# Side-chain changes in a nanobody against a Hyphomicrobiales core-binding domain protein

The starting design is a 115-residue nanobody (VHH) that sits against a mostly helical patch of its target, a core-binding (CB) domain-containing protein from Hyphomicrobiales.

Target: MQTDFDTLTNFVGQQLIRGKLTPNTANSYHSSLNRVFECATDAEKANVFNIDLHALFARFRQANTDLGDSTAASYEGRVRAAIKSFAGFIAAEGKISGTPATMGTLSIPIRAGLVKIDGLPSDLTAAEANRIATMIAAMAT

Starting design: QLQLVESGGGLVQAGGSMRLSCAASRNIAKELVGWHRQAPGKQRELVAKIWKKFIEYADSVKGRFTISRDNTKNTVYLQMNSLKVEDTAVYYCAARDSDDPPTYWGQGTQVTVSS

Structure prediction before any mutation:
């Protein structure tokens, strides 16, 4: 499955038609994706998991200075939610499951706790690392 | 409020074609619109549904039926080709526009396919 912007927007529509989303949610996701990605580069549109969302959202706000903070945050939140849902769908398809000889765990101290990422292959590629980073960034508020 | 009115039903011979129309009382460009049918003594079943450019068909009608819409007329169509006697039913249009409100239904139009 491709990971470009058009594939992401089609995924949202497919989820709606298959009963996995409601019409309100699907309409909101499409509206927010289209509006925010007017500010996206060709490289960002080519792989939505390689986006520095902070940078994209900064350009979005600069292009739309008449938006209030709450309104802009709503657009950004829906973009994050759509990308997160797409990443979860791809993960459930099992297409990121590898067969490397070893699997590892990364533990990252945040605040007073640990964030653990299990199942990292010992030969993790840059593309795989970027996909993981983008999925984590999509969780940010 | 949304009102839906089906038209185009009638009697047709097996192998024939028919087009149903579902006219909406307001803009339905963002609505999930579906065609359902109910044969005598059977439960109502989904036939086809459309949201924007996204379409899904029941397996029993794939390749024979086509759902489409004209947003300038607030109308959704069901083109039925290669009709079979088992396609005989009352056909209903339905629309859903949010997470929680009930589905809006039309009155239905009878389609009868004779052998």
């Amino acid at each position: 499955m491709q990971t470009d912007f058009d594939t992401l927007t089609n995924f949202v529509g497919q989820q709606l038609i298959r009963g996995k989303l409601t019409p309100n949610t699907a309409n909101s996701y499409h509206s927010s994706l289209n509006r925010v990605f007017e500010c996206a580069t060709d490289a960002e549109k080519a792989n939505v998991f390689n986006i520095d969302l902070h940078a994209l959202f900064a350009r979005f706000r600069q292009a739309n200075t008449d938006l209030g903070d709450s309104t802009a945050a709503s657009y950004e939140g829906r973009v994050r939610a759509a990308i997160k849902s797409f990443a979860g769908f791809i993960a459930a398809e099992g297409k990121i499951s590898g067969t490397p000889a070893t699997m590892g765990t990364l533990s990252i101290p945040i605040r007073a706790g640990l964030v653990k990422i299990d199942g990292l292959p010992s030969d993790l590629t840059a593309a795989e690392a970027n996909r993981i980073a983008t999925m984590i960034a999509a969780m940010a508020t | 409020q949304l009102q839906l009115v089906e038209s185009g039903g009638g009697l047709v011979q097996a192998g024939g074609s028919m087009r149903l129309s579902c006219a909406a009382s307001r803009n339905i460009a963002k609505e999930l619109v579906g065609w359902h049918r109910q044969a005598p003594g059977k439960q109502r079943e989904l036939v086809a549904k459309i949201w924007k450019k996204f379409i899904e068909y029941a397996d029993s009608v794939k390749g024979r039926f086509t759902i489409s819409r004209d947003n300038t007329k607030n109308t959704v169509y069901l083109q039925m080709n290669s009709l079979k006697v088992e396609d005989t039913a009352v056909y209903y249009c339905a629309a859903r526009d949010s997470d929680d409100p009930p589905t809006y239904w039309g009155q239905g139009t009878q389609v009868t396919v004779s052998s």

Residues are numbered sequentially along each chain, not by an antibody scheme. All structures are computed, so every effect on binding is a prediction rather than a measurement.

In the binder's CDR2 loop, Trp51 and Phe54 lie against the target's helices, while Lys49 and Lys52 hydrogen-bond to the target's Ile17 backbone and His30, respectively. The backbone of CDR1 Lys30 bonds to target Asn27, and CDR3 Asp99 bonds to target Thr22.

## Phe54 to Ser

Binder Phe54, which rests against target Asn10, Gly13, Gln14 and His30, becomes serine. The predicted effect is a large impairment of binding. The mutant cannot be placed reliably on the target, probably because a small polar side chain leaves bare the surface that the ring covers.

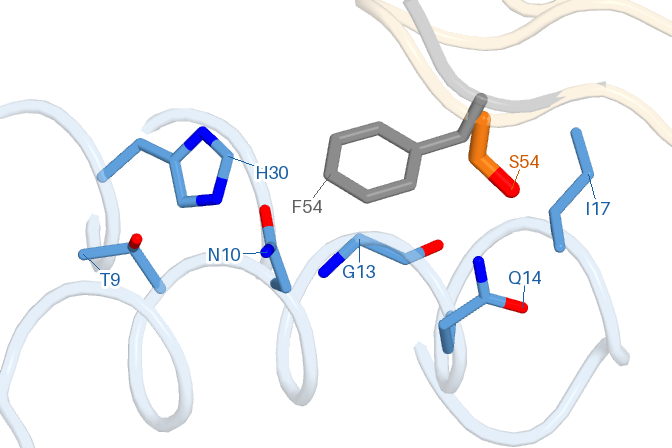
Phe54 (gray) to Ser (orange), overlaid on the earlier complex, with target residues including Asn10, Gly13, Gln14 and His30 in blue. Each close-up shows one of several predicted models, with close polar atoms joined by dashes; the text goes by what most predictions agree on, which may be fewer bonds.

## Trp51 to Arg

Arginine replaces binder Trp51, whose indole spans target Gly13, Leu16, Ala26, Asn27 and His30. This likely makes a far looser binder than the starting design. No dependable binding arrangement emerges, and a flexible, charged chain seems a poor substitute for a broad, rigid ring system.

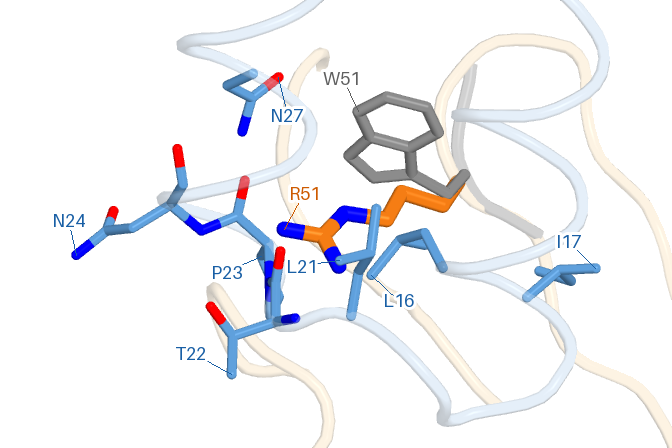
Trp51 to Arg, overlaid on the earlier complex, near target Leu16, Ile17, Pro23 and Asn27.

## Lys53 to Tyr

Lys53 in CDR2, which only grazes target Asn10, becomes tyrosine. Predicted affinity falls sharply from that of the starting design. The mutant's position on the target is uncertain, and the faint original contact does not explain so large a loss.

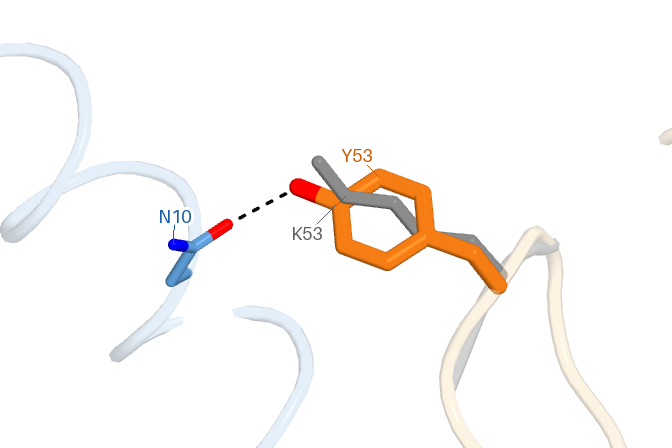
Lys53 to Tyr beside target Asn10.

## Trp51 to Tyr

Tyrosine takes the place of binder Trp51 against target Gly13, Leu16, Ala26, Asn27 and His30. Next to the starting design, this mutant is predicted to bind far worse. It finds no well-defined placement, which suggests that an aromatic ring is insufficient without the indole's size and shape.

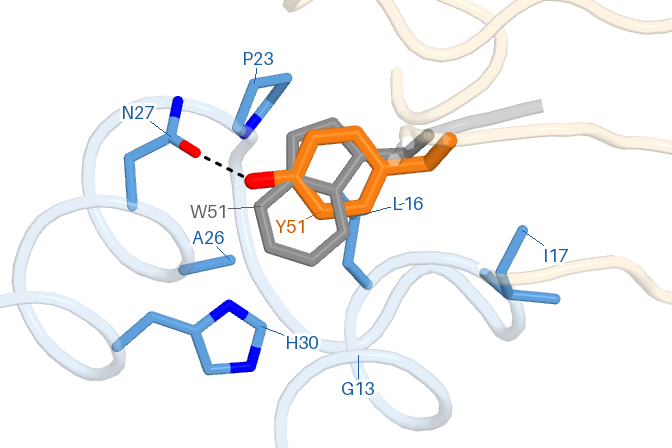
Trp51 to Tyr among target Gly13, Leu16, Ala26, Asn27 and His30.

## Asp97 to His

Asp97 in CDR3, which has no consistent contact with the target, becomes histidine. Carrying this change, the binder improves in predicted binding and becomes the best design so far. His97 brushes target Pro23. So light a contact explains little, although removing a charge near the nonpolar proline may help.

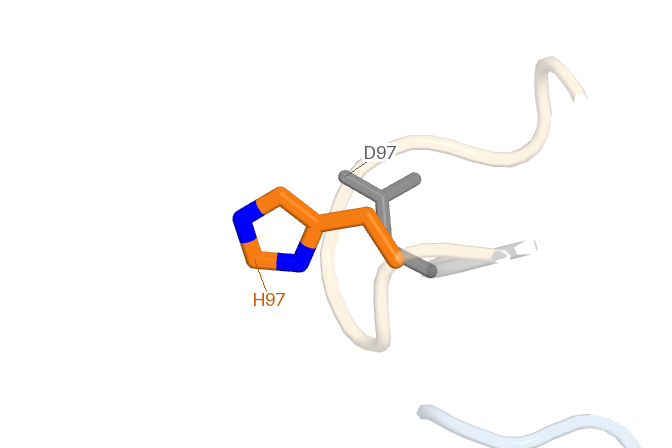
Asp97 to His, with no target residue close enough to show.

## Ile55 to Glu

With His97 in place, CDR2 Ile55, at the fringe of target Ile17, becomes glutamate. The predicted result is a wash, and Ile55 stays. Glu55 meets Ile17 just as lightly, so the position may be exposed enough to accept either a hydrophobic or a charged side chain.

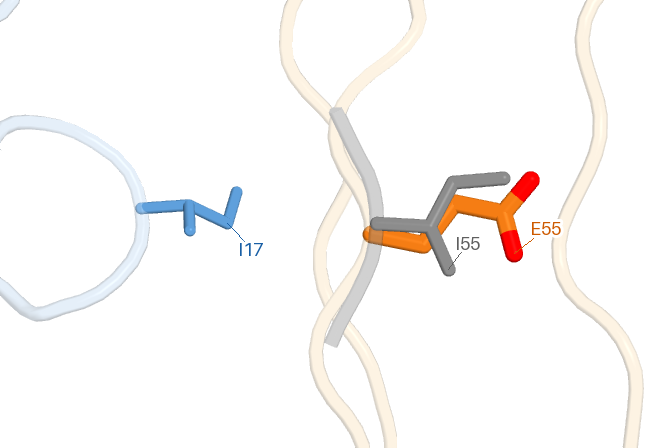
Ile55 to Glu beside target Ile17.

## Lys52 to Leu

Leucine replaces binder Lys52, the hydrogen-bond partner of target His30. The change likely gives a much looser binder than the best design so far. Leu52 lies against His30, and binder Trp51 gains a hydrogen bond to target Asn27. Apparently neither compensates for losing the lysine's polar interaction with the histidine.

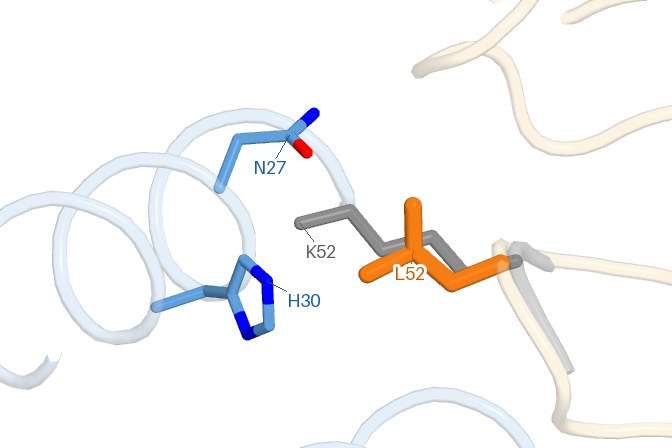
Lys52 to Leu near target Asn27 and His30.

## Trp51 to Phe

Binder Trp51, covering target Gly13, Leu16, Ala26, Asn27 and His30, becomes phenylalanine. Computed affinity drops far below that of the best design so far. Phe51 keeps Leu16, Ala26 and Asn27 but loses Gly13 and His30, while binder Lys52 gains a hydrogen bond to Asn27. A single ring appears too small to bridge the whole patch.

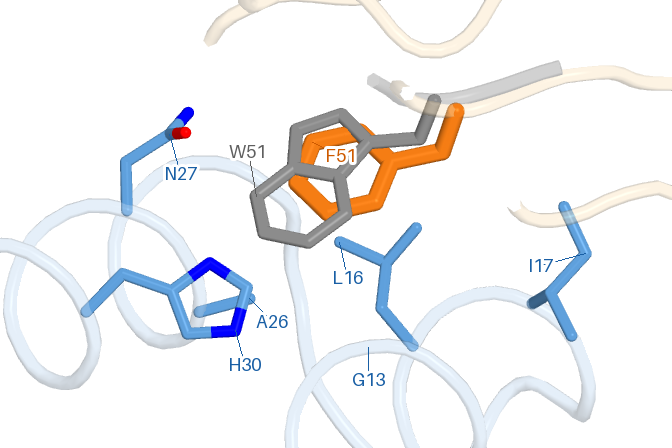
Trp51 to Phe among target Gly13, Leu16, Ala26, Asn27 and His30.

## Trp51 to His and Phe54 to Arg

This mutant changes binder Trp51 to histidine and Phe54 to arginine. Both original rings touch target Gly13 and His30, among other residues, and Phe54 now also reaches Ile17. Next to the best design so far, the mutant is expected to bind far worse. It has no reliable placement. Lost aromatic surface is a plausible cause, but the effects of the two changes cannot be separated.

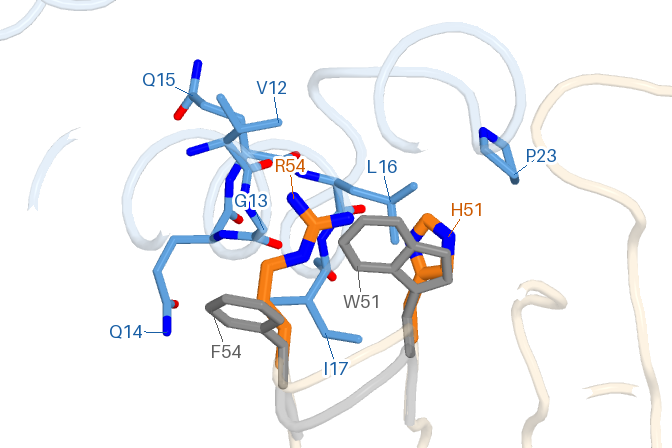
Trp51 to His and Phe54 to Arg, overlaid on the earlier complex, near target Gly13, Gln14, Leu16 and Ile17.

## Asp99 to Tyr

Tyrosine replaces CDR3 Asp99, which in the best design so far only skims target Asn24. With this change, the binder is essentially unchanged in predicted binding, so Asp99 stays. Tyr99 leans on target Thr22, perhaps exchanging one minor peripheral contact for another.

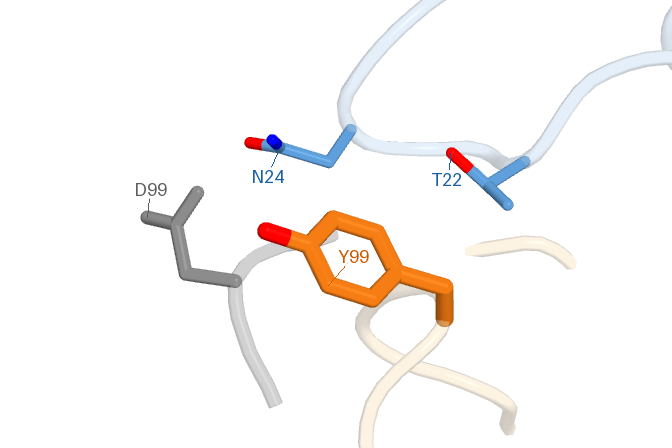
Asp99 to Tyr near target Thr22 and Asn24, with the earlier binder overlaid on the mutant complex.

## Leu32 to Ile and Phe54 to Leu

CDR1 Leu32, which rests on target Pro23, becomes isoleucine, and binder Phe54, over target Asn10, Gly13, Gln14, Ile17 and His30, becomes leucine. The predicted effect is a severe impairment relative to the best design so far. The modeled complex is too uncertain to assign contacts. Loss of the flat ring, altered branching at position 32, or both could be responsible.

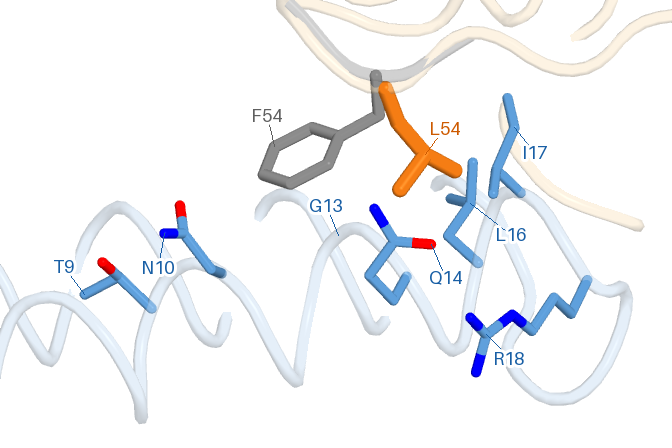
Phe54 to Leu, overlaid on the earlier complex, near target Asn10, Gly13, Gln14 and Ile17.

## Trp51 to Asn

Asparagine replaces binder Trp51 at its contact with target Gly13, Leu16, Ala26, Asn27 and His30. This likely makes the binder far looser than the best design so far. No convincing complex results. As with the other replacements here, the side chain probably cannot reproduce the indole's broad coverage.

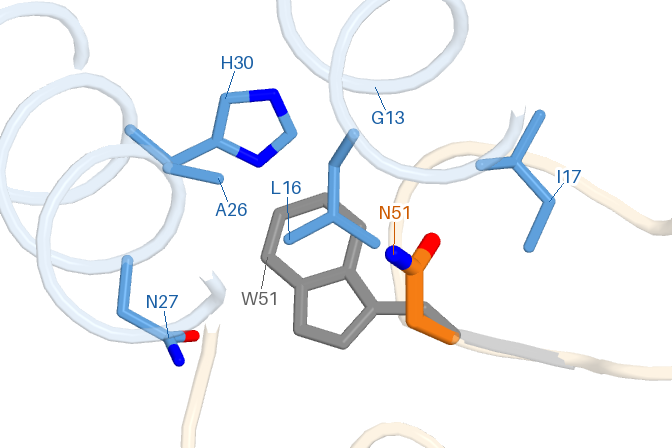
Trp51 to Asn, overlaid on the earlier complex, among target Gly13, Leu16, Ala26, Asn27 and His30.

## Phe54 to Tyr

Binder Phe54, against target Asn10, Gly13, Gln14, Ile17 and His30, becomes tyrosine. Predicted affinity increases, and Tyr54 joins His97 in the best design so far. The ring keeps all of those contacts and adds a hydrogen bond to Asn10. The hydroxyl probably supplies a polar interaction without disturbing the aromatic fit.

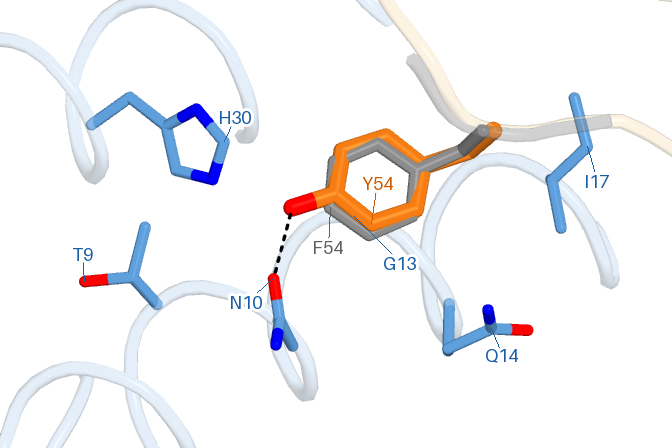
Phe54 to Tyr among target Asn10, Gly13, Gln14, Ile17 and His30.

## Glu31 to Ala and Ser98 to Asp

CDR1 Glu31, which lacks any lasting target contact, becomes alanine, and CDR3 Ser98, just within reach of target Pro23 and Asn24, becomes aspartate. Next to the best design so far, this mutant is predicted to bind better, and both changes are kept. Ala31 stays clear of the target, Asp98 makes the same glancing contacts, and binder Tyr54 loses its packing against target Gln14. These contacts do not explain the gain, and neither change can be credited alone.

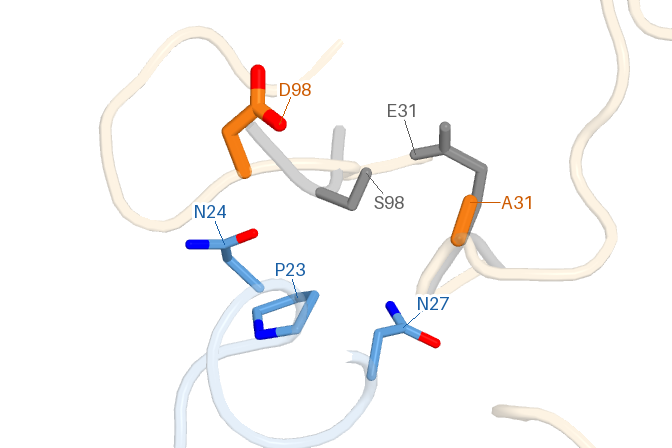
Glu31 to Ala and Ser98 to Asp, with target Pro23, Asn24 and Asn27.

## Arg96 to Trp

Tryptophan replaces CDR3 Arg96, which lies against target Pro23. Carrying this change, the binder improves in predicted binding over the best design so far, and Trp96 is kept. The new residue touches Pro23 only lightly, but binder Leu32 settles onto that proline, and binder Asp98 now packs against and hydrogen-bonds to target Thr22. Binder Lys30 loses its packing against target Asn27. The benefit may be indirect, arising from a shift in how the loops sit.

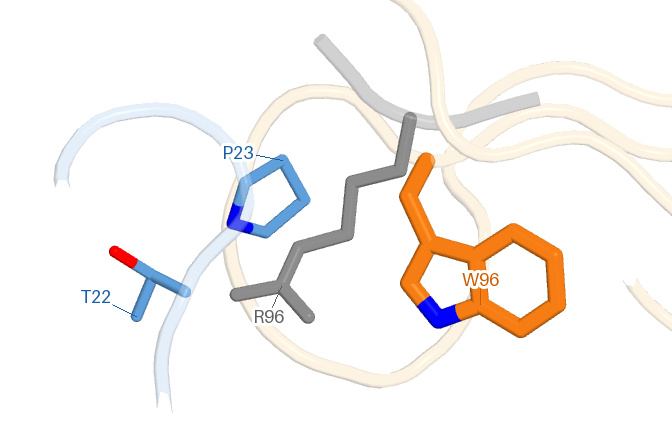
Arg96 to Trp near target Thr22 and Pro23.

## The resulting design and what the target favors

The best design overall combines Glu31 to Ala, Phe54 to Tyr, Arg96 to Trp, Asp97 to His and Ser98 to Asp. It is predicted to bind far better than the starting design, and its interface is modeled with confidence.

Final design: QLQLVESGGGLVQAGGSMRLSCAASRNIAKALVGWHRQAPGKQRELVAKIWKKYIEYADSVKGRFTISRDNTKNTVYLQMNSLKVEDTAVYYCAAWHDDDPPTYWGQGTQVTVSS

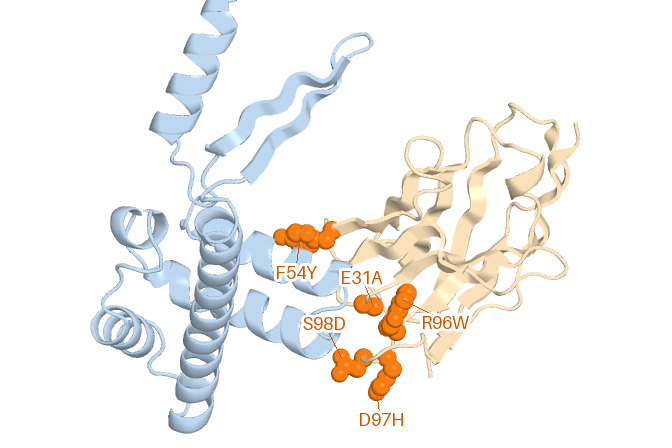
The final complex, with the target in pale blue, the binder in pale orange and the changed side chains as orange spheres.

The predictions favor an interface carried by CDR2, with aromatic rings over target Gly13, where the lack of a side chain leaves room for close packing. Position 51 calls for tryptophan, which in the final design also hydrogen-bonds to target Asn27. Position 54 suits an aromatic ring, preferably tyrosine for its bond to target Asn10. Around them, binder Lys49, Lys52 and Lys53 hydrogen-bond to the target's Ile17 backbone, His30 and Asn10, respectively.

Near target Pro23, the favored binder has hydrophobic Leu32 against target Leu16 and Pro23, along with Trp96 and His97, whose roles are less clear. Binder Asp98 hydrogen-bonds to target Thr22 and Asn24, although its predicted benefit is seen only together with Ala31. Positions 55 and 99 tolerate the replacements tried. The predictions argue against replacing Trp51, even with another aromatic residue, removing the ring at position 54, or exchanging Lys52 for leucine or Lys53 for tyrosine.